Target, a DUF4280 domain-containing protein from Flavobacterium: MAEYIRNGAKLKCSAGELETNLIVTNSKKVLIQNEAAANETDNTIIKNIPVFGPCKLQPNGSNFFPCNTKPATLQWQACKSDVNIGGTKAAIDTSFISCSVGGIIKPVDSGQK

Starting design, a minibinder of 71 residues: SSDYKINIDVPPIDGSEPSPDDRFEAIDRILKMVQKNIAEIPKGQINTVDMVVKSGKKYRVKYRVTDLDNG

The site has two adjoining parts. The first strand of the binder pairs with target residues K29 to Q33, through backbone hydrogen bonds from binder I6 and I8. The binder's first helix covers the target's N-terminal residues M1 to Y4 and reaches target V30, I32, K80, D82, V83, Q112 and K113. All structures and binding effects described here are computed, and none has been tested by experiment.

## Trial 1: L31V

L31V is predicted to be severely damaging, and the starting design remains the parent sequence. Binder L31 extends from the helix into a hydrophobic patch formed by target Y4, V30 and V83. With valine, the complex cannot be modeled reliably. The shorter, β-branched side chain probably fills this patch poorly and is less suited to a helix.

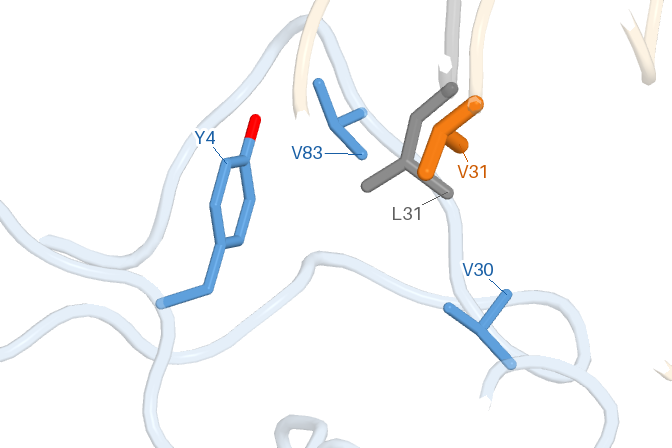
L31V beside target Y4, V30 and V83, with the old side chain in gray, the new one in orange and target residues in blue. The close-ups each come from a single predicted structure, whose polar contacts are dashed; the text goes by what most predictions agree on, which may be fewer bonds.

## Trial 2: S19K

With S19K, computed binding goes up sharply, and the variant becomes the parent sequence. Neither serine nor lysine at this loop position makes a lasting contact with the target. Elsewhere, binder N7 gains a hydrogen bond to the backbone of target N34, while the helix loses contacts with target V83 and N84. These shifts do not readily explain so large a gain.

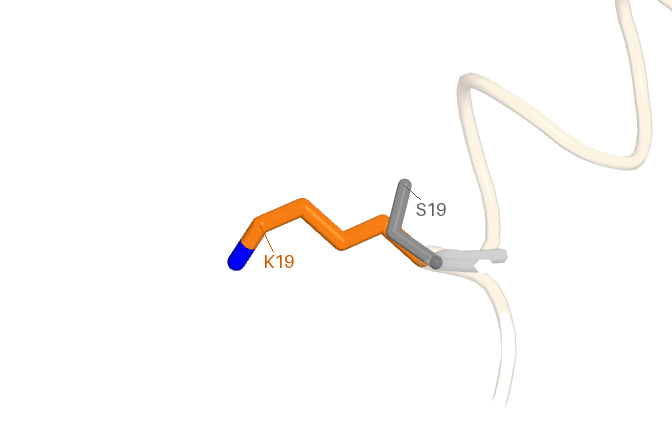
S19K, with no target residue near enough to be drawn.

## Trial 3: G44N

The G44N variant is predicted to bind better and is carried forward. Binder position 44 lies in a loop and does not engage the target with either residue. Asparagine could restrain the loop more than glycine does, but the contacts offer no explanation.

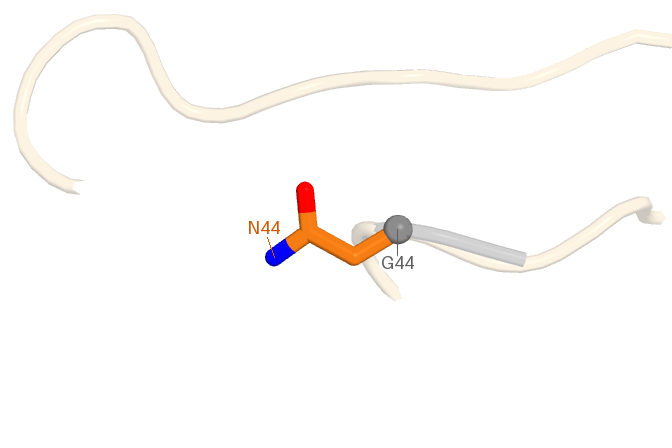
G44N, with no target residue in the vicinity.

## Trial 4: K5M/V10A/D21E

Together, K5M/V10A/D21E are predicted to be advantageous, and all three enter the parent sequence. Binder M5 lies against target K29 and L31 as the lysine did, offering a nonpolar surface without a positive charge beside K29. In the helix, binder E21 retains the contact with target M1, while loop position 10 remains out of contact.

Along the strand, binder I8 now touches target I32 and binder D9 hydrogen-bonds to target Q33. In the helix, P20 and I27 lose contact with target M1 and I32, respectively, and D28 moves away from the like charge of target D82. The gain cannot be assigned to any one replacement.

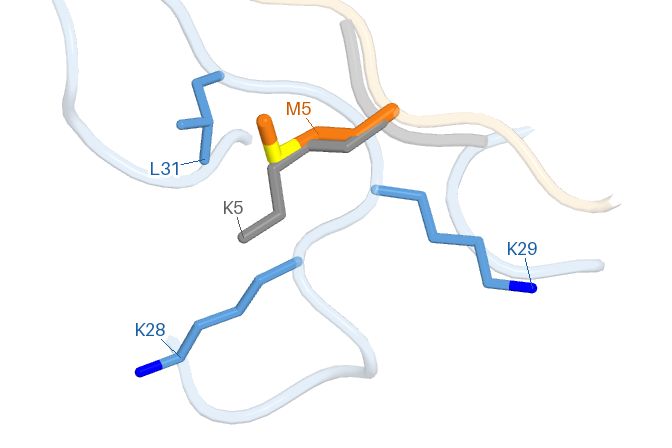
K5M next to target K28, K29 and L31.

## Trial 5: I13V

I13V leaves computed binding essentially unchanged and is not retained. This binder loop residue has no persistent target contact before or after the replacement, consistent with the loss of a methyl group mattering little.

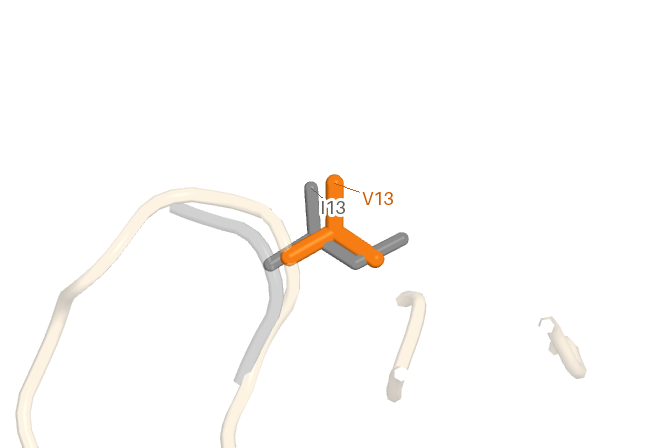
I13V, with no target residue close enough to show.

## Trial 6: I6L/N7Q/K32R

The combination I6L/N7Q/K32R is predicted to be tolerated, with no clear gain, so the parent sequence stands. Binder L6 preserves the backbone pairing with target K29 and L31 and the nonpolar contact with target V30. Binder Q7 still hydrogen-bonds to target N34, though no longer to its backbone. In the helix, R32 keeps the salt bridge to target D82 and the contact with target V83, while binder D28 loses its salt bridge to target K80. Each replacement conserves the character of its side chain, which probably explains why most of the interface survives.

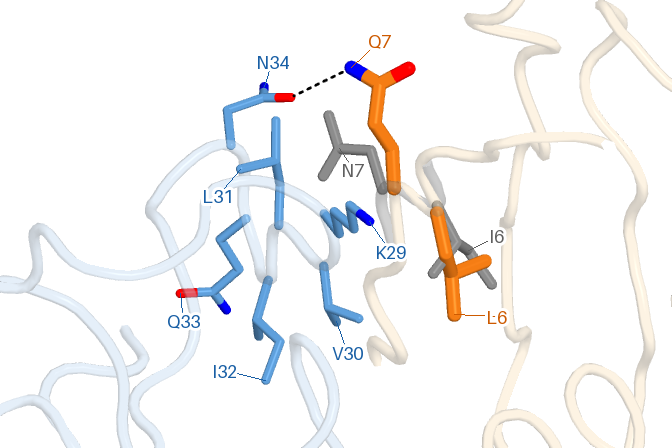
I6L and N7Q alongside target K29 to N34.

## Trial 7: R23E

R23E is predicted to bind far worse and is discarded. From the helix, binder R23 forms a salt bridge with target E3 and hydrogen bonds to target Q112 and the backbone of K113. The glutamate variant yields no dependable binding mode. Glutamate cannot donate these hydrogen bonds and would bring a negative charge toward E3, a likely cause of the loss.

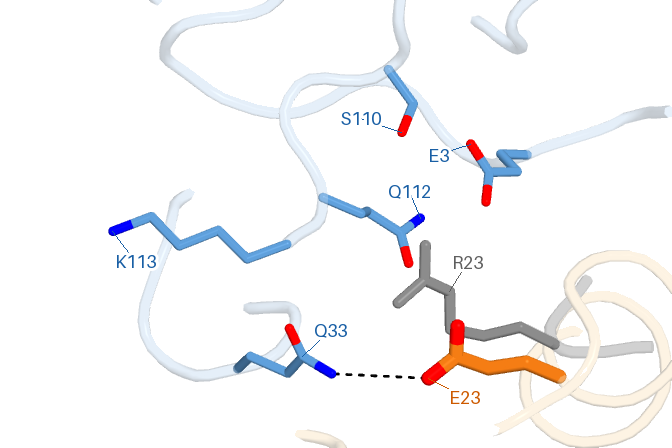
R23E with target E3, Q33, S110, Q112 and K113.

## Trial 8: I6P

Computed binding goes down steeply with I6P, and the parent sequence is kept. Proline still touches target V30 and keeps a backbone hydrogen bond with target L31, but the bond with target K29 disappears. Binder I8 also loses contact with target I32. Proline has no amide hydrogen to donate and fits poorly within a strand, so disturbed pairing is the probable explanation.

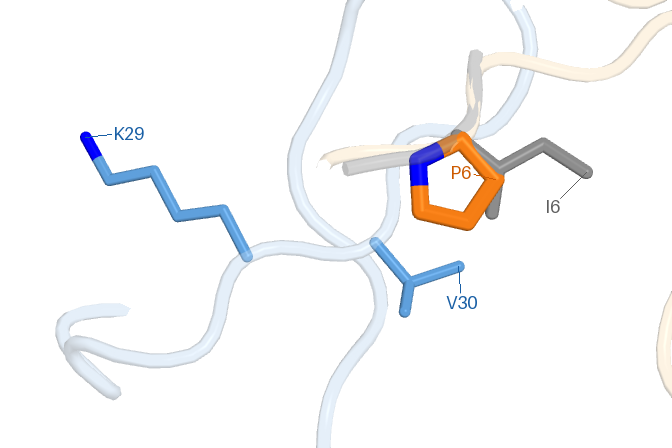
I6P beside target K29 and V30.

## Trial 9: F24Q

F24Q is predicted to be damaging and is not adopted. Binder F24 projects from the helix across target M1 to Y4 and K80. Glutamine stays against M1 to E3 and adds hydrogen bonds to target Q112 and the backbone of Y4, but gives up the close packing with Y4 and K80. Binder I6 and I8 also lose their contacts with target V30 and I32. The new polar bonds apparently do not compensate for the broad nonpolar face of the ring.

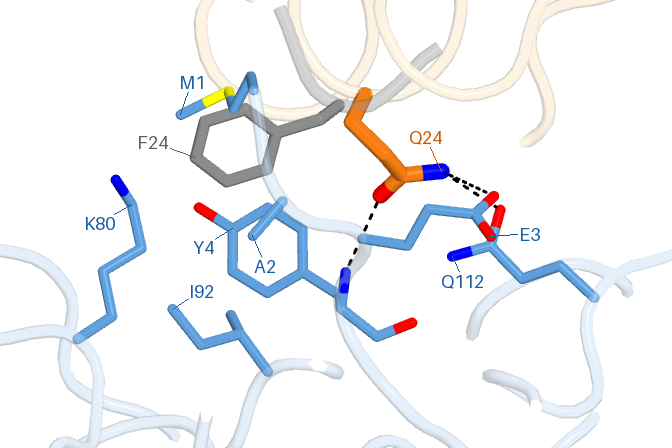
F24Q among target M1 to Y4, K80, I92 and Q112.

## Trial 10: D9N

The D9N variant is predicted to bind about as well as the parent sequence, which stays in place. Asparagine at this binder strand position keeps both the hydrogen bond and the close contact with target Q33. Because that partner is neutral, an amide of the same size can plausibly serve as well as a carboxylate.

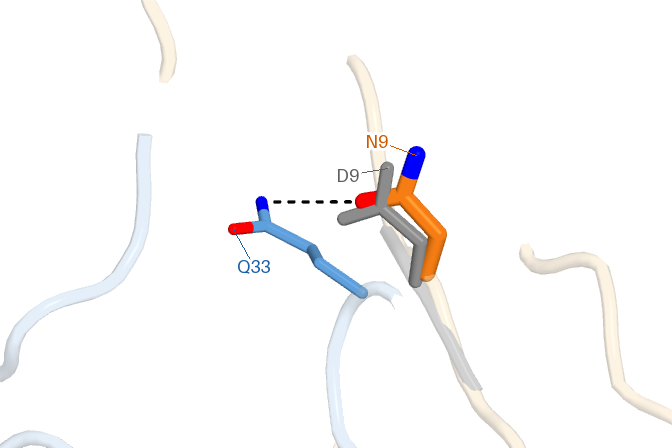
D9N next to target Q33.

## Trial 11: Q35P/I38V

For Q35P/I38V, computed binding goes up, and both replacements are carried forward. These binder positions lie farther along the helix, and neither holds a target contact before or after the change. Binder I27 and L31 gain contacts with target I32 and V30, respectively, while binder I8 loses I32 and binder D28 again approaches target D82. Proline often distorts or ends a helix, so the helix may sit a little differently, but the two replacements are not tested separately.

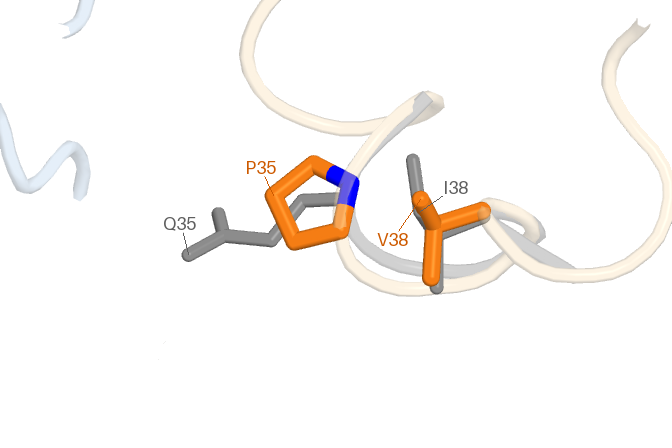
Q35P and I38V, with no target residue within drawing range.

## Trial 12: S2V/R23L/L68H

S2V/R23L/L68H is predicted to bind much worse, and none of the three is kept. Binder L23 only grazes target E3 and Q112, without the salt bridge and hydrogen bonds of arginine. In the binder loops, H68 loses the contact that leucine makes with target K29, and position 2 remains unengaged. The result agrees with R23E in suggesting a need for a cationic hydrogen-bond donor at position 23, although the other replacements may contribute.

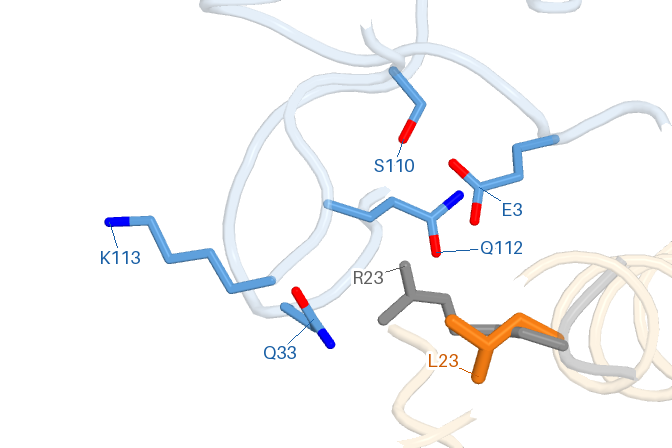
R23L with target E3, Q33, S110, Q112 and K113.

## Trial 13: I6F/D9Q

Computed binding goes down with I6F/D9Q, leaving the parent sequence unchanged. Binder F6 maintains the strand pairing and the contact with target V30, but binder L31 no longer reaches V30. Binder Q9 loses the hydrogen bond to target Q33 and makes only marginal contact with it. The ring may crowd the space around V30, or glutamine may be too long to meet Q33 as aspartate and asparagine do. This trial cannot separate the two.

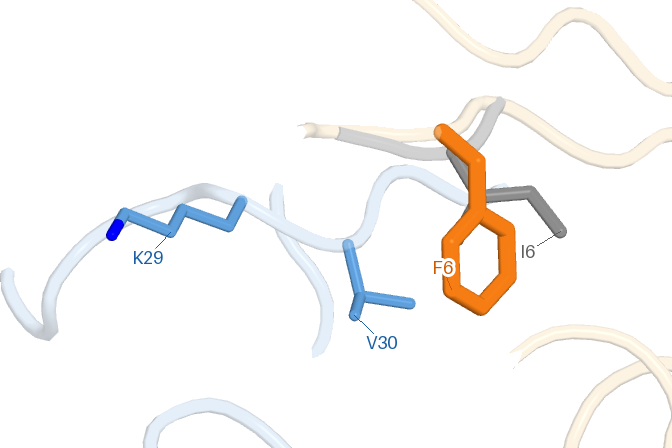
I6F beside target K29 and V30.

## Trial 14: I8R

I8R is predicted to be strongly damaging and is set aside. Binder I8 pairs through its backbone with target L31 and Q33, whereas R8 holds no stable contact. Binder I6 also loses target K29 and V30, and binder Y4 pairs with K29 instead, indicating a shifted strand. A long, charged side chain is probably hard to accommodate near the hydrophobic target I32, so even backbone contacts can depend on the side chain.

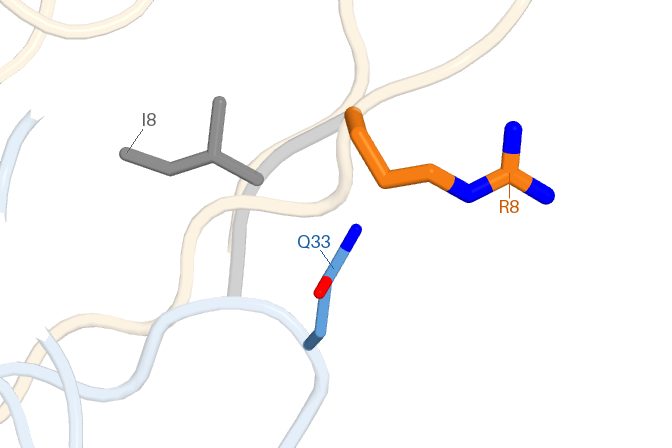
I8R near target Q33, with the previous binder superimposed on the new pose.

## Trial 15: I27V

I27V is predicted to be tolerated without improving binding, and the parent sequence keeps isoleucine. Valine at this binder helix position still rests against target Y4 but no longer reaches target I32, and binder L31 loses contact with target V30. The I32 contact also comes and goes in earlier trials, suggesting that it is dispensable.

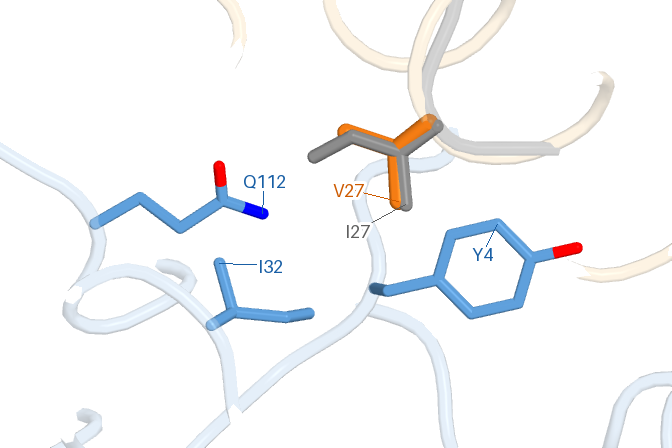
I27V with target Y4, I32 and Q112.

## Trial 16: I6K/P20I

With I6K/P20I, the design is predicted to bind far worse, and the pair is dropped. Binder K6 loses target V30 and the backbone pairing, touching only target L31. Binder M5 takes over the hydrogen bonds to target K29 and L31, so the strand slips by one residue. In the helix, binder I20 keeps target E3 and adds M1. A charge facing the hydrophobic V30 is a plausible cause of the slip, although P20I is not tested alone.

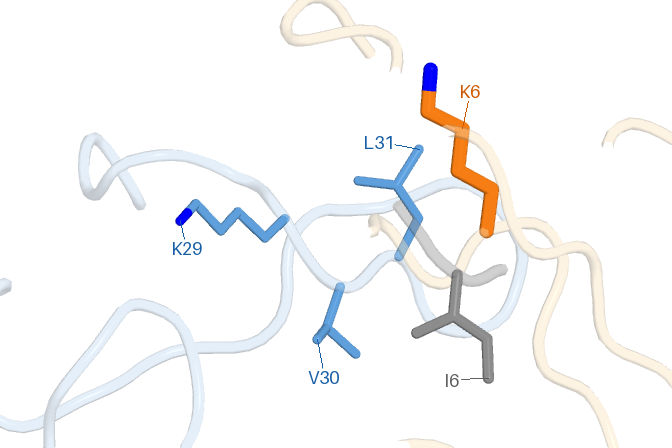
I6K alongside target K29, V30 and L31.

## Trial 17: N7Y/I27F/K32V

N7Y/I27F/K32V makes computed binding go down substantially and is not carried forward. Binder Y7 only brushes target L31 and N34, losing the hydrogen bonds of asparagine, and binder I8 and D9 lose their bonds to target Q33. In the helix, F27 still contacts target Y4 and I32, but V32 cannot form the salt bridge to target D82 and scarcely reaches V83. Polar contacts are thus lost from both strand and helix, and no single replacement can be held responsible.

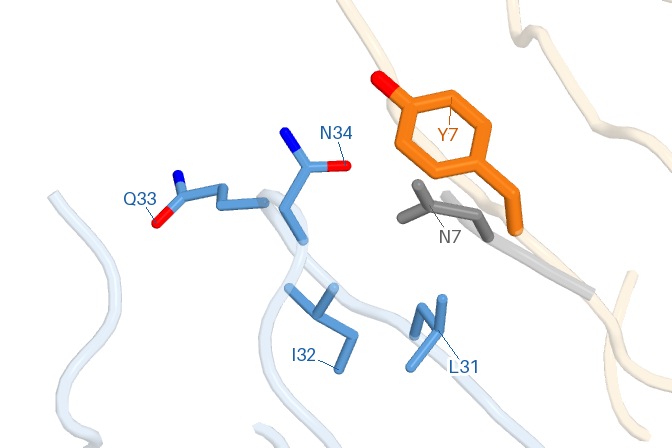
N7Y next to target L31, I32, Q33 and N34.

## Final design and target preferences

The best design overall is the one from trial 11, carrying K5M/V10A/S19K/D21E/Q35P/I38V/G44N. It is predicted to bind far better than the starting design, with a confidently modeled interface.

Final sequence: SSDYMINIDAPPIDGSEPKPEDRFEAIDRILKMVPKNVAEIPKNQINTVDMVVKSGKKYRVKYRVTDLDNG

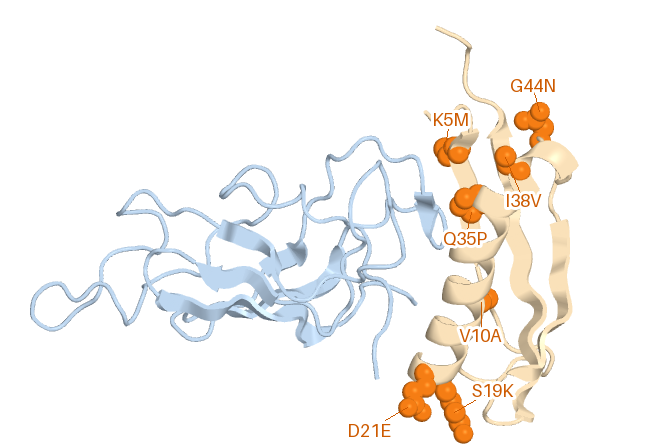
The final complex, with the target in pale blue, the binder in pale orange and side chains that differ from the starting design as orange spheres.

Most retained replacements make no direct target contact, and the predictions favor preserving the original interface residues. Along target K29 to N34, they favor a regular binder strand with isoleucine or leucine at position 6 and isoleucine at position 8. An amide suits binder position 7, beside target N34, and aspartate or asparagine suits position 9, beside target Q33. Methionine fits at position 5, though its individual contribution is unknown.

On the binder helix, the predictions favor arginine at position 23 for target E3, Q112 and K113, phenylalanine at 24 over the target's N-terminal residues, and leucine at 31 against target Y4, V30 and V83. Position 27 accepts isoleucine or valine, and lysine or arginine at 32 maintains the salt bridge to target D82.

The changes most clearly disfavored by the predictions are proline at binder position 6, arginine at 8, charge reversal at 23, a polar replacement for the ring at 24 and shortening to valine at 31. Evidence from combined replacements also argues against lysine at position 6 and a nonpolar residue at 23.